Side-chain changes in an antibody Fv modelled against an acyl carrier protein

The target is an acyl carrier protein from an unclassified member of the Caldilineaceae, and the sequence may represent one domain of it. The site comprises helical surface and an adjoining loop. All structures and binding changes are computed, with a predicted interface score standing in for laboratory measurement.

Target sequence: MYKMASVEDRLVTLLRDNLLPEETEIDLDADVSDWGATSLSILKFYQLLNSAFDIEIPSEEFCEIRTLRGLIERIDSELA

Starting Fv: VH: EVQLVESGGGLVQPGGSLRLSCAASGFTISDYRMHWVRQAPGKGLEWVAYINTYFDVISYADSVKGRFTISADTSKNTAYLQMNSLRAEDTAVYYCARDNQDPFSGRVFAYWGQGTLVTVSS VL: DIQMTQSPSSLSASVGDRVTITCRASQSINKRLAWYQQKPGKAPKLLIYSADTLQSGVPSRFSGSRSGTDFTLTISSLQPEDFATYYCQQSYSSRSTFGQGTKVEIK

Folding the sequences together gives this model.
Amino acid sequence: MYKMASVEDRLVTLLRDNLLPEETEIDLDADVSDWGATSLSILKFYQLLNSAFDIEIPSEEFCEIRTLRGLIERIDSELA
Amino acid sequence: EVQLVESGGGLVQPGGSLRLSCAASGFTISDYRMHWVRQAPGKGLEWVAYINTYFDVISYADSVKGRFTISADTSKNTAYLQMNSLRAEDTAVYYCARDNQDPFSGRVFAYWGQGTLVTVSS
Amino acid sequence: DIQMTQSPSSLSASVGDRVTITCRASQSINKRLAWYQQKPGKAPKLLIYSADTLQSGVPSRFSGSRSGTDFTLTISSLQPEDFATYYCQQSYSSRSTFGQGTKVEIK
């Protein structure tokens, strides 16, 4: 029985909808510096992650995570 | 209460221009994506464009790219659609729409205005 | 663009009937599909999002399901207010697209 979307699915949705709407394929292992987004937009995205997932991961911790896969794993552990 | 009110529709000749407005109340437009969706007479729905003012992101349907410009004035809580180089196939009722409250729903149209008719005819 | 193909284009049904409308995506869209109801002269109304999540205020006789790229809207017991045109919409890509619509008419 399907109950809720995975963290990957939800995070990719937020990324496509808010930060990288023109991306046809998301590379989970691309370094944040290669996303083509500004540093300000990325910081705004981290705030969105906290509010959307109802979590409180500090920005300095998020900034140490270099890939979308890393973000997925960190949020998975926070929700577990 | 969420309300969206479109205005600016009318009759225009091919090659002409119109600017549509969508006045929003009951929410702050920078908190949501704002969309334009159109429906030709007797036809189905066609998404046209959206704007996200928080992230400064805009997207257009291929059919209008290069001719239409979506924008917003957050101080007036109003979104706009500038339509240039209008063609007969642009004839439609144009709806303004807002995203759902659920941030994971994707770009779905939870709230709609009543529409404004644009007719492109000689 | 991702094409959304609805079937049937129209159907006739009686009050109390179970009605099923399908929508097929031209590629995988995960669960990023919504269903809308539209009555003549009115704006569309969101019924279901994320394939199977009922929008607040929508009656429970409406349900959605997914099998791969095939999506289904079901009305378990059709009511008089349900005679309308129904549209599916994908929100997987930045350029959202709709199906052609399915008109549900009184038999």

Numbering is sequential along each chain. Antibody residues are marked VH or VL, and unmarked residues belong to the target. Initially, VH Phe55 lies against Asn18, Leu19, Lys44, Phe45 and Leu48, while CDR-H3 meets Arg10, Leu14, Asp17, Ala52 and Phe53, and VL touches Thr13 and Pro21. Each mutant is built from and compared with the template, the best design up to that point.

1. VH Arg107→Phe raises predicted affinity and becomes the template. The arginine in this CDR-H3 position packs against Asp17 and forms a salt bridge with it, whereas the ring keeps only the packing. VH Ser59 gains a hydrogen bond to Glu22, while VH Arg33 and VH Asn52 lose theirs to Asn18. Covering Asp17 may matter more here than pairing with its charge.

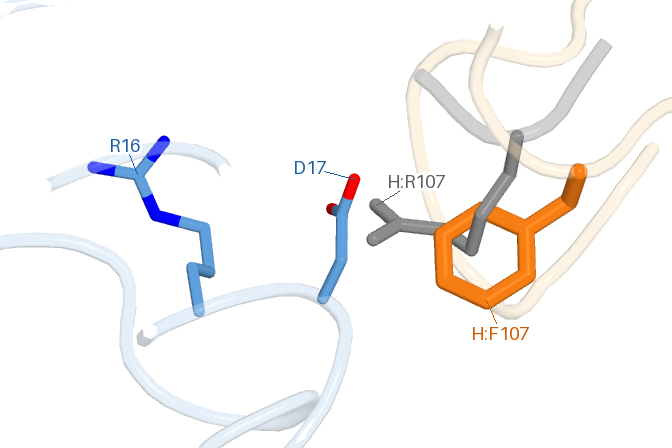
VH Arg107→Phe beside Arg16 and Asp17, with the old side chain gray, the new one orange and target residues blue. Only one of the repeated predictions is pictured each time, with dashes for its possible hydrogen bonds; some don't hold up in repeat predictions, and the text doesn't count them.

2. With VH Gly106→Tyr, predicted affinity falls sharply, and the template is unchanged. The glycine only grazes Asp17, and the mutant cannot be placed reliably on the target. A bulky ring may not fit here, or CDR-H3 may need glycine's backbone freedom.

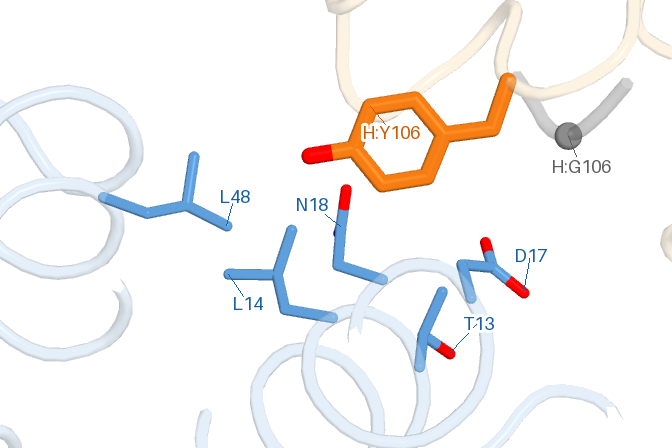
VH Gly106→Tyr overlaid on the template's pose, near Leu14, Asp17 and Asn18.

3. The combination of VH Phe55→Leu, VH Phe104→Trp and VH Gly106→Ala is far inferior by the score and is discarded. In the template, VH Phe55 fills a largely hydrophobic patch and VH Phe104 rests on Arg10, Leu14 and Ala52. Shrinking one, enlarging the other or stiffening the loop could each be responsible, but no dependable model emerges to distinguish them.

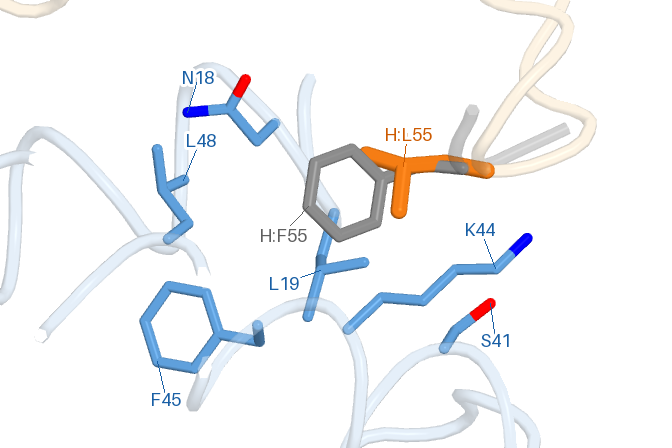
VH Phe55→Leu overlaid on the template's pose, near Leu19, Phe45 and Leu48.

4. Together, VH Asn52→Asp, VH Tyr54→Trp, VH Phe55→Tyr and VL Tyr92→Lys are predicted to weaken binding greatly and are not kept. VH Tyr54 had packed on Lys44 and hydrogen-bonded to Gln47, while VH Asn52 and VL Tyr92 were peripheral. The new arrangement is uncertain. Larger rings could crowd CDR-H2 against the target, although the two new charges may also contribute.

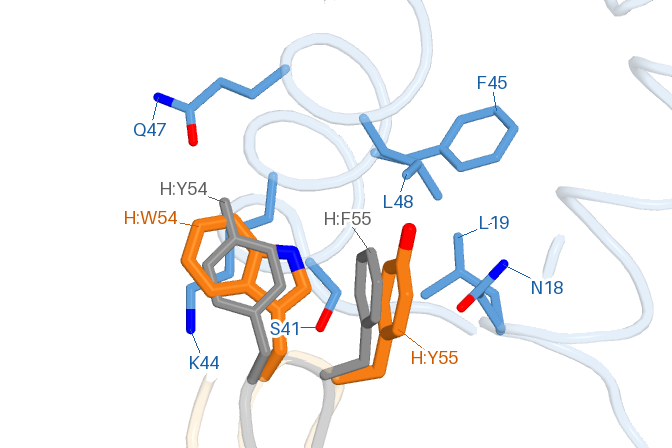
VH Phe55→Tyr and VH Tyr54→Trp overlaid on the template's pose, near Lys44, Phe45 and Gln47.

5. A mutant carrying VH Tyr50→Asp, VH Ser59→Thr and VH Phe104→Tyr is superior by the score and becomes the template. VH Asp50 gives up the tyrosine's marginal contact with Asp17 and Pro21. VH Thr59 exchanges the hydrogen bond to Glu22 for packing on Pro21 and Glu22, which its extra methyl group may help. VH Tyr104 leaves Arg10, Leu14 and Ala52 for Tyr2, an aromatic partner, and VH Pro103 now meets Leu14. The gain cannot be assigned to any one change.

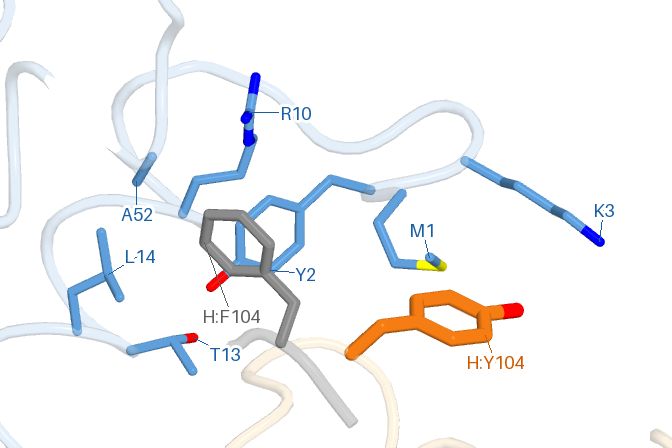
VH Phe104→Tyr with Tyr2, Arg10, Leu14 and Ala52.

6. VH Thr59→Asn lowers predicted affinity steeply and is dropped. Threonine sits against Pro21 and Glu22, whereas asparagine yields no trustworthy complex. Since serine is also accommodated, this CDR-H2 position appears to suit a short hydroxyl side chain better than a longer amide.

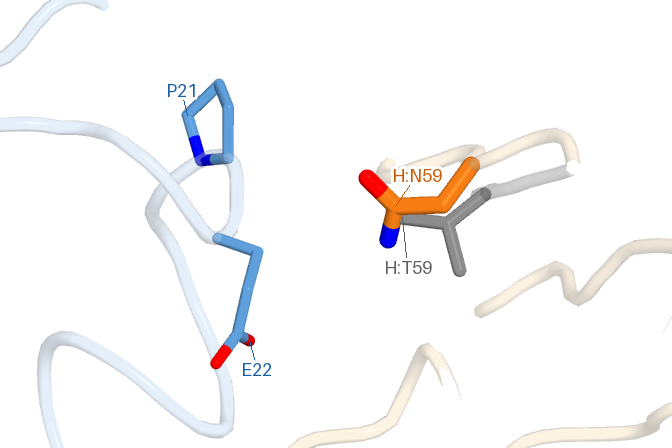
VH Thr59→Asn beside Pro21 and Glu22.

7. The set VH Thr59→Ser, VH Gln101→Met, VL Lys31→Glu and VL Ser94→Gly is predicted to strengthen binding, and all four changes are carried forward. VH Ser59 recovers its hydrogen bond to Glu22. VL Gly94 forms a backbone-to-backbone hydrogen bond with Pro21, which the serine only brushed, perhaps because glycine lets CDR-L3 approach more closely. VH Met101 loses the glutamine's hydrogen bond to Asn18, and VL position 31 makes no lasting target contact in either form.

Elsewhere, VH Arg33 bonds to the Asp17 backbone, VH Phe107 reaches Pro21 and VL Arg95 packs on Glu22, while VH Phe55 leaves Leu48. A closer fit to the target loop is a plausible explanation, but no change is isolated.

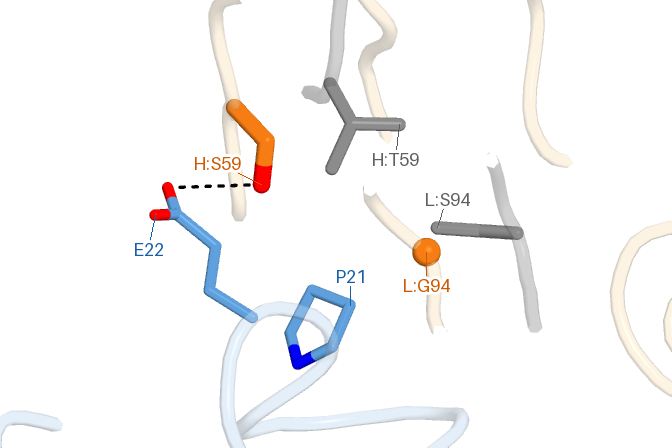
VH Thr59→Ser and VL Ser94→Gly beside Pro21 and Glu22.

8. Predicted affinity drops heavily when VH Tyr54→Arg, VH Ser59→Asn, VH Pro103→Thr and VH Phe107→Tyr are combined, so the template stands. The changes affect contacts with Lys44, Glu22, Tyr2 and the Asp17/Pro21 pair, respectively, and leave the orientation unresolved. Asparagine at VH position 59 was already unfavorable alone, and the arginine could be repelled by Lys44.

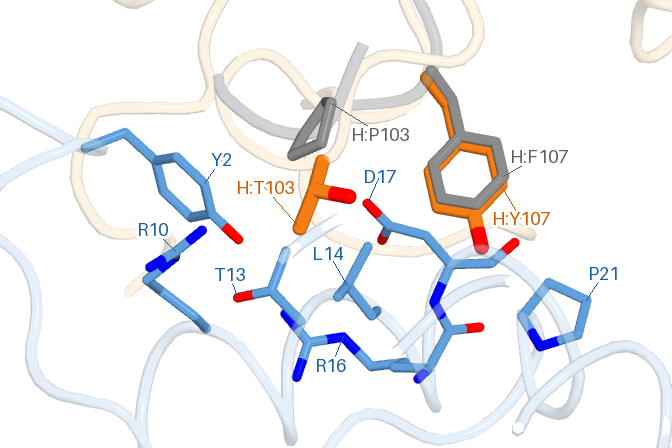
VH Phe107→Tyr and VH Pro103→Thr overlaid on the template's pose, near Tyr2, Asp17 and Pro21.

9. VH Arg33→Ile, VH Asn52→Thr and VH Phe107→Tyr give a markedly inferior score and are set aside. The isoleucine side chain cannot reproduce the CDR-H1 arginine's hydrogen bond to the Asp17 backbone, and tyrosine adds a hydroxyl to the ring covering Asp17 and Pro21. VH Asn52 had little contact to lose. Without a reliable model, the contributions remain unclear.

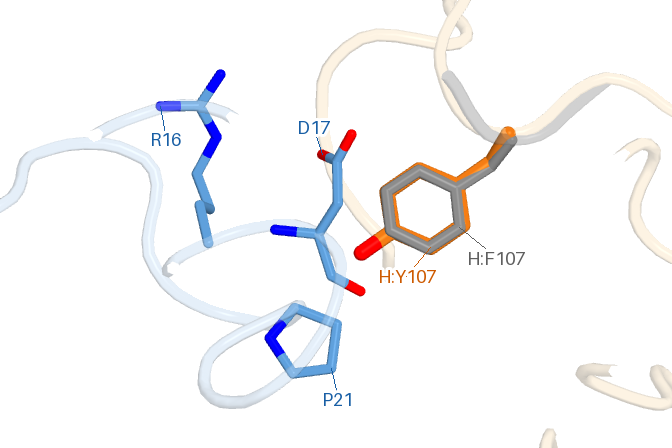
VH Phe107→Tyr overlaid on the template's pose, near Arg16, Asp17 and Pro21.

10. For VH Tyr54→Ser, VH Phe55→Tyr and VH Tyr104→Phe, predicted binding is much weaker, and the template is retained. The mutant, whose placement is uncertain, removes the ring lying along Lys44 and alters the one touching Tyr2. It also adds a hydroxyl at the Leu19/Phe45 patch, where burying a polar group could be costly.

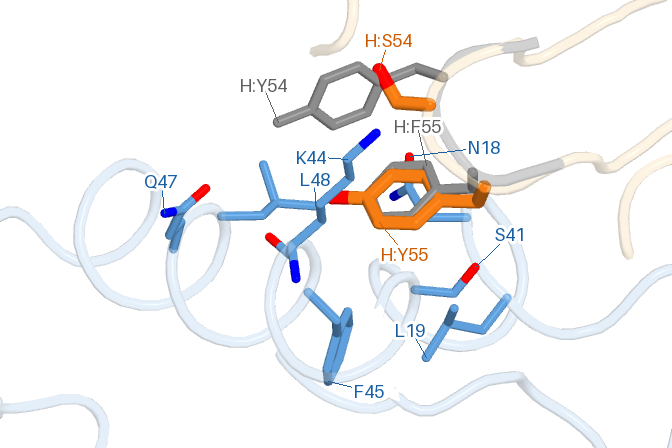
VH Phe55→Tyr and VH Tyr54→Ser with Leu19, Lys44, Phe45 and Gln47.

11. Introducing VH Arg33→Lys, VH Tyr54→Leu and VL Gly94→Gln produces a large fall in predicted affinity, and none is adopted. The original residues hydrogen-bond to Asp17, Lys44 and Pro21, respectively, and the mutant's contacts cannot be established. Lysine keeps the charge but lacks arginine's reach, leucine offers no flat face, and glutamine may obstruct the close backbone approach.

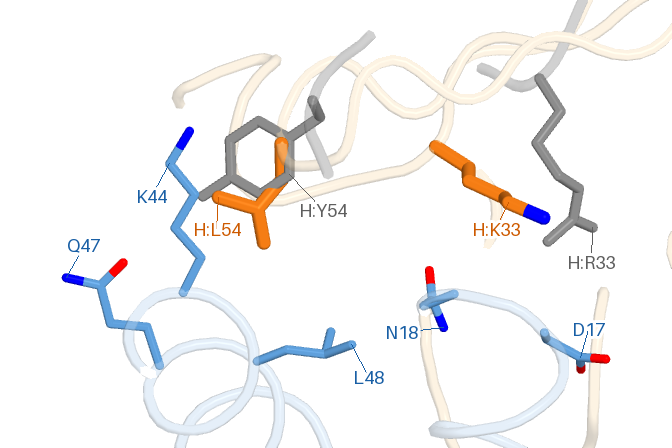
VH Tyr54→Leu and VH Arg33→Lys with Asp17, Asn18 and Lys44.

12. VH Pro103→Lys is much inferior by the score and is not retained. Proline packs on Tyr2, whereas lysine just reaches Asp17. The Fv shifts, separating VH Tyr104 from Tyr2 and VH Phe107 from Pro21, and breaking a salt bridge between VL Arg95 and Glu22. Proline probably supports the shape of CDR-H3 as well as supplying a contact.

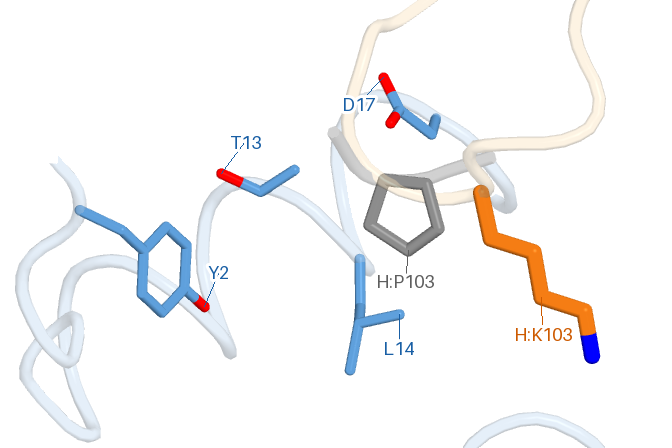
VH Pro103→Lys with Tyr2, Leu14 and Asp17.

13. VL Arg32→Tyr is predicted to weaken binding severely, leaving the template in place. This CDR-L1 arginine forms a salt bridge with Asp17, despite lying near the like charge of Arg16. Tyrosine gives no well-defined complex, suggesting that the salt bridge outweighs the repulsion. Thus, replacing an Asp17-facing arginine with a ring is favored at VH position 107 but not here.

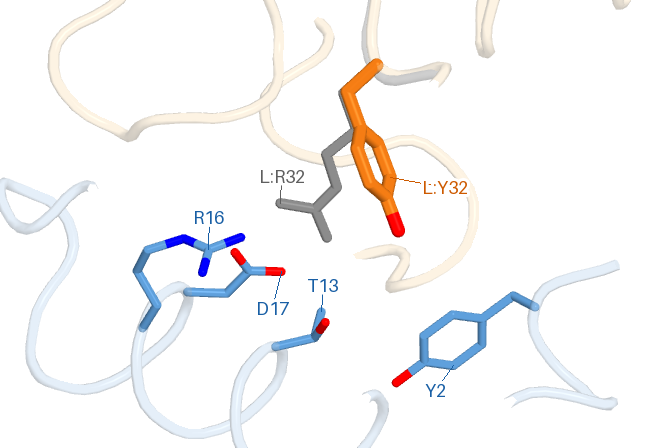
VL Arg32→Tyr overlaid on the template's pose, near Thr13, Arg16 and Asp17.

14. After VH Phe107→Val, predicted affinity is far lower, and the phenylalanine stays. Its ring spans Asp17 and Pro21, while the valine mutant finds no convincing position. Hydrophobicity alone seems insufficient, since valine is probably too short to cover a surface that both phenylalanine and the original arginine reach.

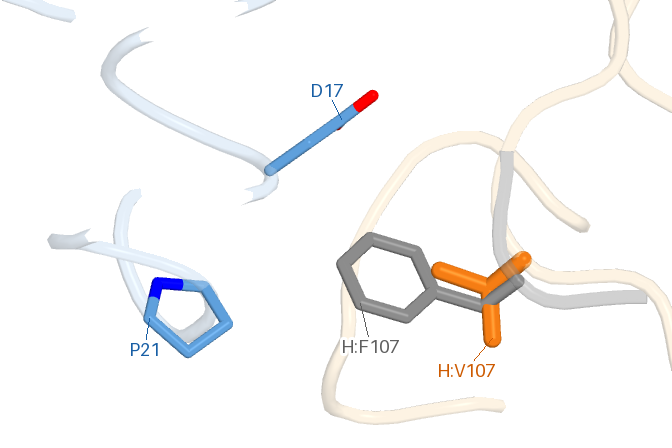
VH Phe107→Val overlaid on the template's pose, near Asp17 and Pro21.

15. The mutant with VH Ser59→Gly, VH Gly106→Pro and VL Tyr92→Ala scores as greatly inferior and is abandoned. It lacks the hydroxyl that bonds to Glu22, and also the tyrosine that now packs on Arg16 and bonds to the Thr24 backbone. VH Gly106 has no persistent contact, but proline could distort its loop. The model is too uncertain to separate these effects.

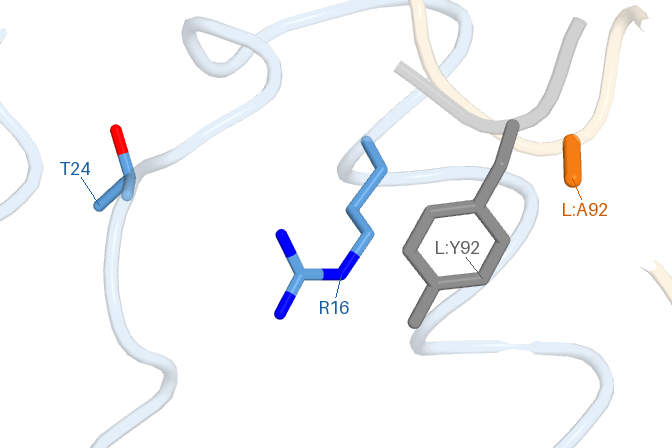
VL Tyr92→Ala beside Arg16 and Thr24.

16. Combining VH Asn52→Val, VH Tyr54→Arg, VH Phe55→Ser and VH Ser59→Asn sharply reduces predicted affinity, so the template is unchanged. CDR-H2 loses both rings that meet Lys44, along with the serine facing Glu22, and no credible placement results. A small polar residue at VH position 55 would likely leave Leu19 and Phase45's shared patch uncovered, though the other changes confound this reading.

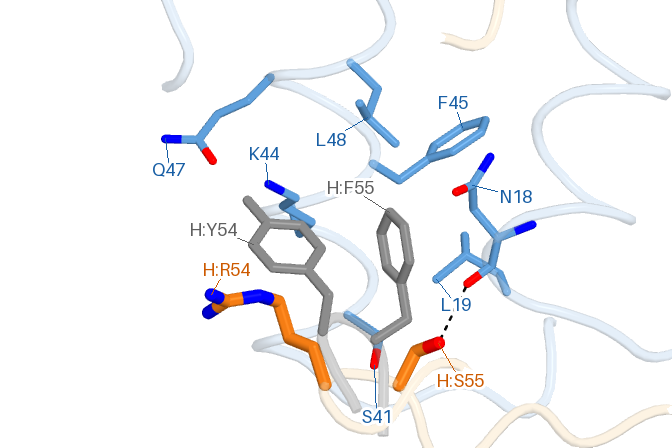
VH Phe55→Ser and VH Tyr54→Arg with Leu19, Lys44 and Phe45.

17. VH Arg33→Asn, VH Phe55→Leu, VH Pro103→Thr and VH Phe107→Tyr jointly cause a major loss of predicted affinity and are not taken forward. The residues replaced touch the Asp17 backbone, the Leu19/Phe45 patch, Tyr2 and Pro21, and the new contacts are undetermined. Leucine and tyrosine resemble the phenylalanines they replace, but neither is tested alone at these positions.

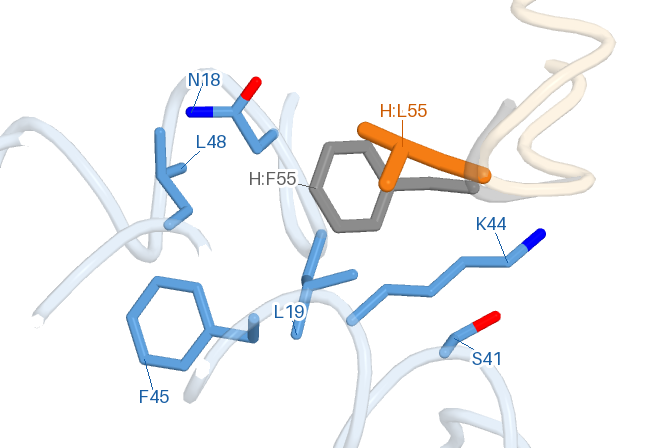
VH Phe55→Leu overlaid on the template's pose, near Asn18, Leu19, Lys44 and Phe45.

18. With VH Ile58→Asn, VH Ser59→Asp and VH Pro103→Val, the score is far inferior, and the template remains. VH Ile58 scarcely meets Glu22, but aspartate replaces that residue's hydrogen-bond partner with a like charge. Valine removes the proline ring next to Tyr2. Repulsion and altered loop shape are both possible causes, although no reliable model confirms either.

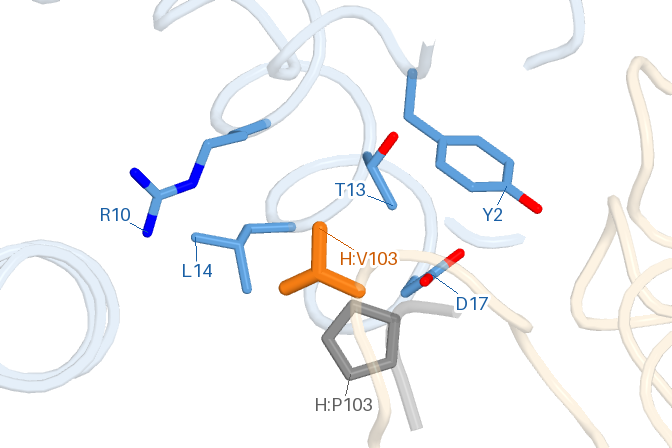
VH Pro103→Val with Tyr2, Leu14 and Asp17.

The best design overall is mutant 7, which is far superior to the starting Fv by the score and has a moderately confident predicted interface. It carries VH Tyr50→Asp, VH Gln101→Met, VH Phe104→Tyr, VH Arg107→Phe, VL Lys31→Glu and VL Ser94→Gly.

Final Fv: VH: EVQLVESGGGLVQPGGSLRLSCAASGFTISDYRMHWVRQAPGKGLEWVADINTYFDVISYADSVKGRFTISADTSKNTAYLQMNSLRAEDTAVYYCARDNMDPYSGFVFAYWGQGTLVTVSS VL: DIQMTQSPSSLSASVGDRVTITCRASQSINERLAWYQQKPGKAPKLLIYSADTLQSGVPSRFSGSRSGTDFTLTISSLQPEDFATYYCQQSYSGRSTFGQGTKVEIK

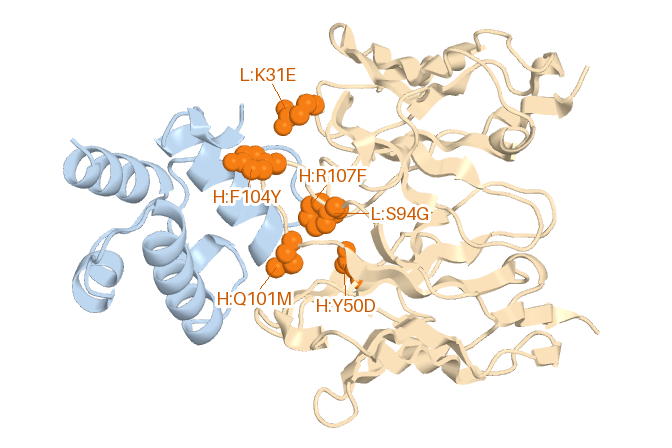
The final complex, with the target pale blue, the Fv pale orange and side chains that differ from the start as orange spheres.

The predictions favor large nonpolar surfaces supported by well-placed polar groups. Single changes give the clearest evidence, supporting a broad ring at VH Phe107 over Asp17 and Pro21, a positive charge at VL Arg32 opposite Asp17, and a short hydroxyl side chain at VH position 59 beside Glu22. They also support keeping VH Pro103 next to Tyr2 and VH Gly106 within CDR-H3.

Other preferences rest on modelled contacts and combined changes. Aromatic VH Tyr54 and VH Phe55 cover Lys44 and the Leu19/Phe45 patch, with VH Val57 on Leu19 and Pro21, and VH Tyr104 on Tyr2. VH Arg33 bonds to the Asp17 backbone, while VL Tyr92, VL Gly94 and VL Arg95 engage Arg16, Pro21, Glu22 and Thr24. The predictions argue against bulk at VH position 106, a short side chain at VH 107, lysine at VH 103, asparagine at VH 59 and tyrosine in place of VL Arg32. More tentatively, they discourage replacing the CDR-H2 rings or placing an acidic side chain against Glu22.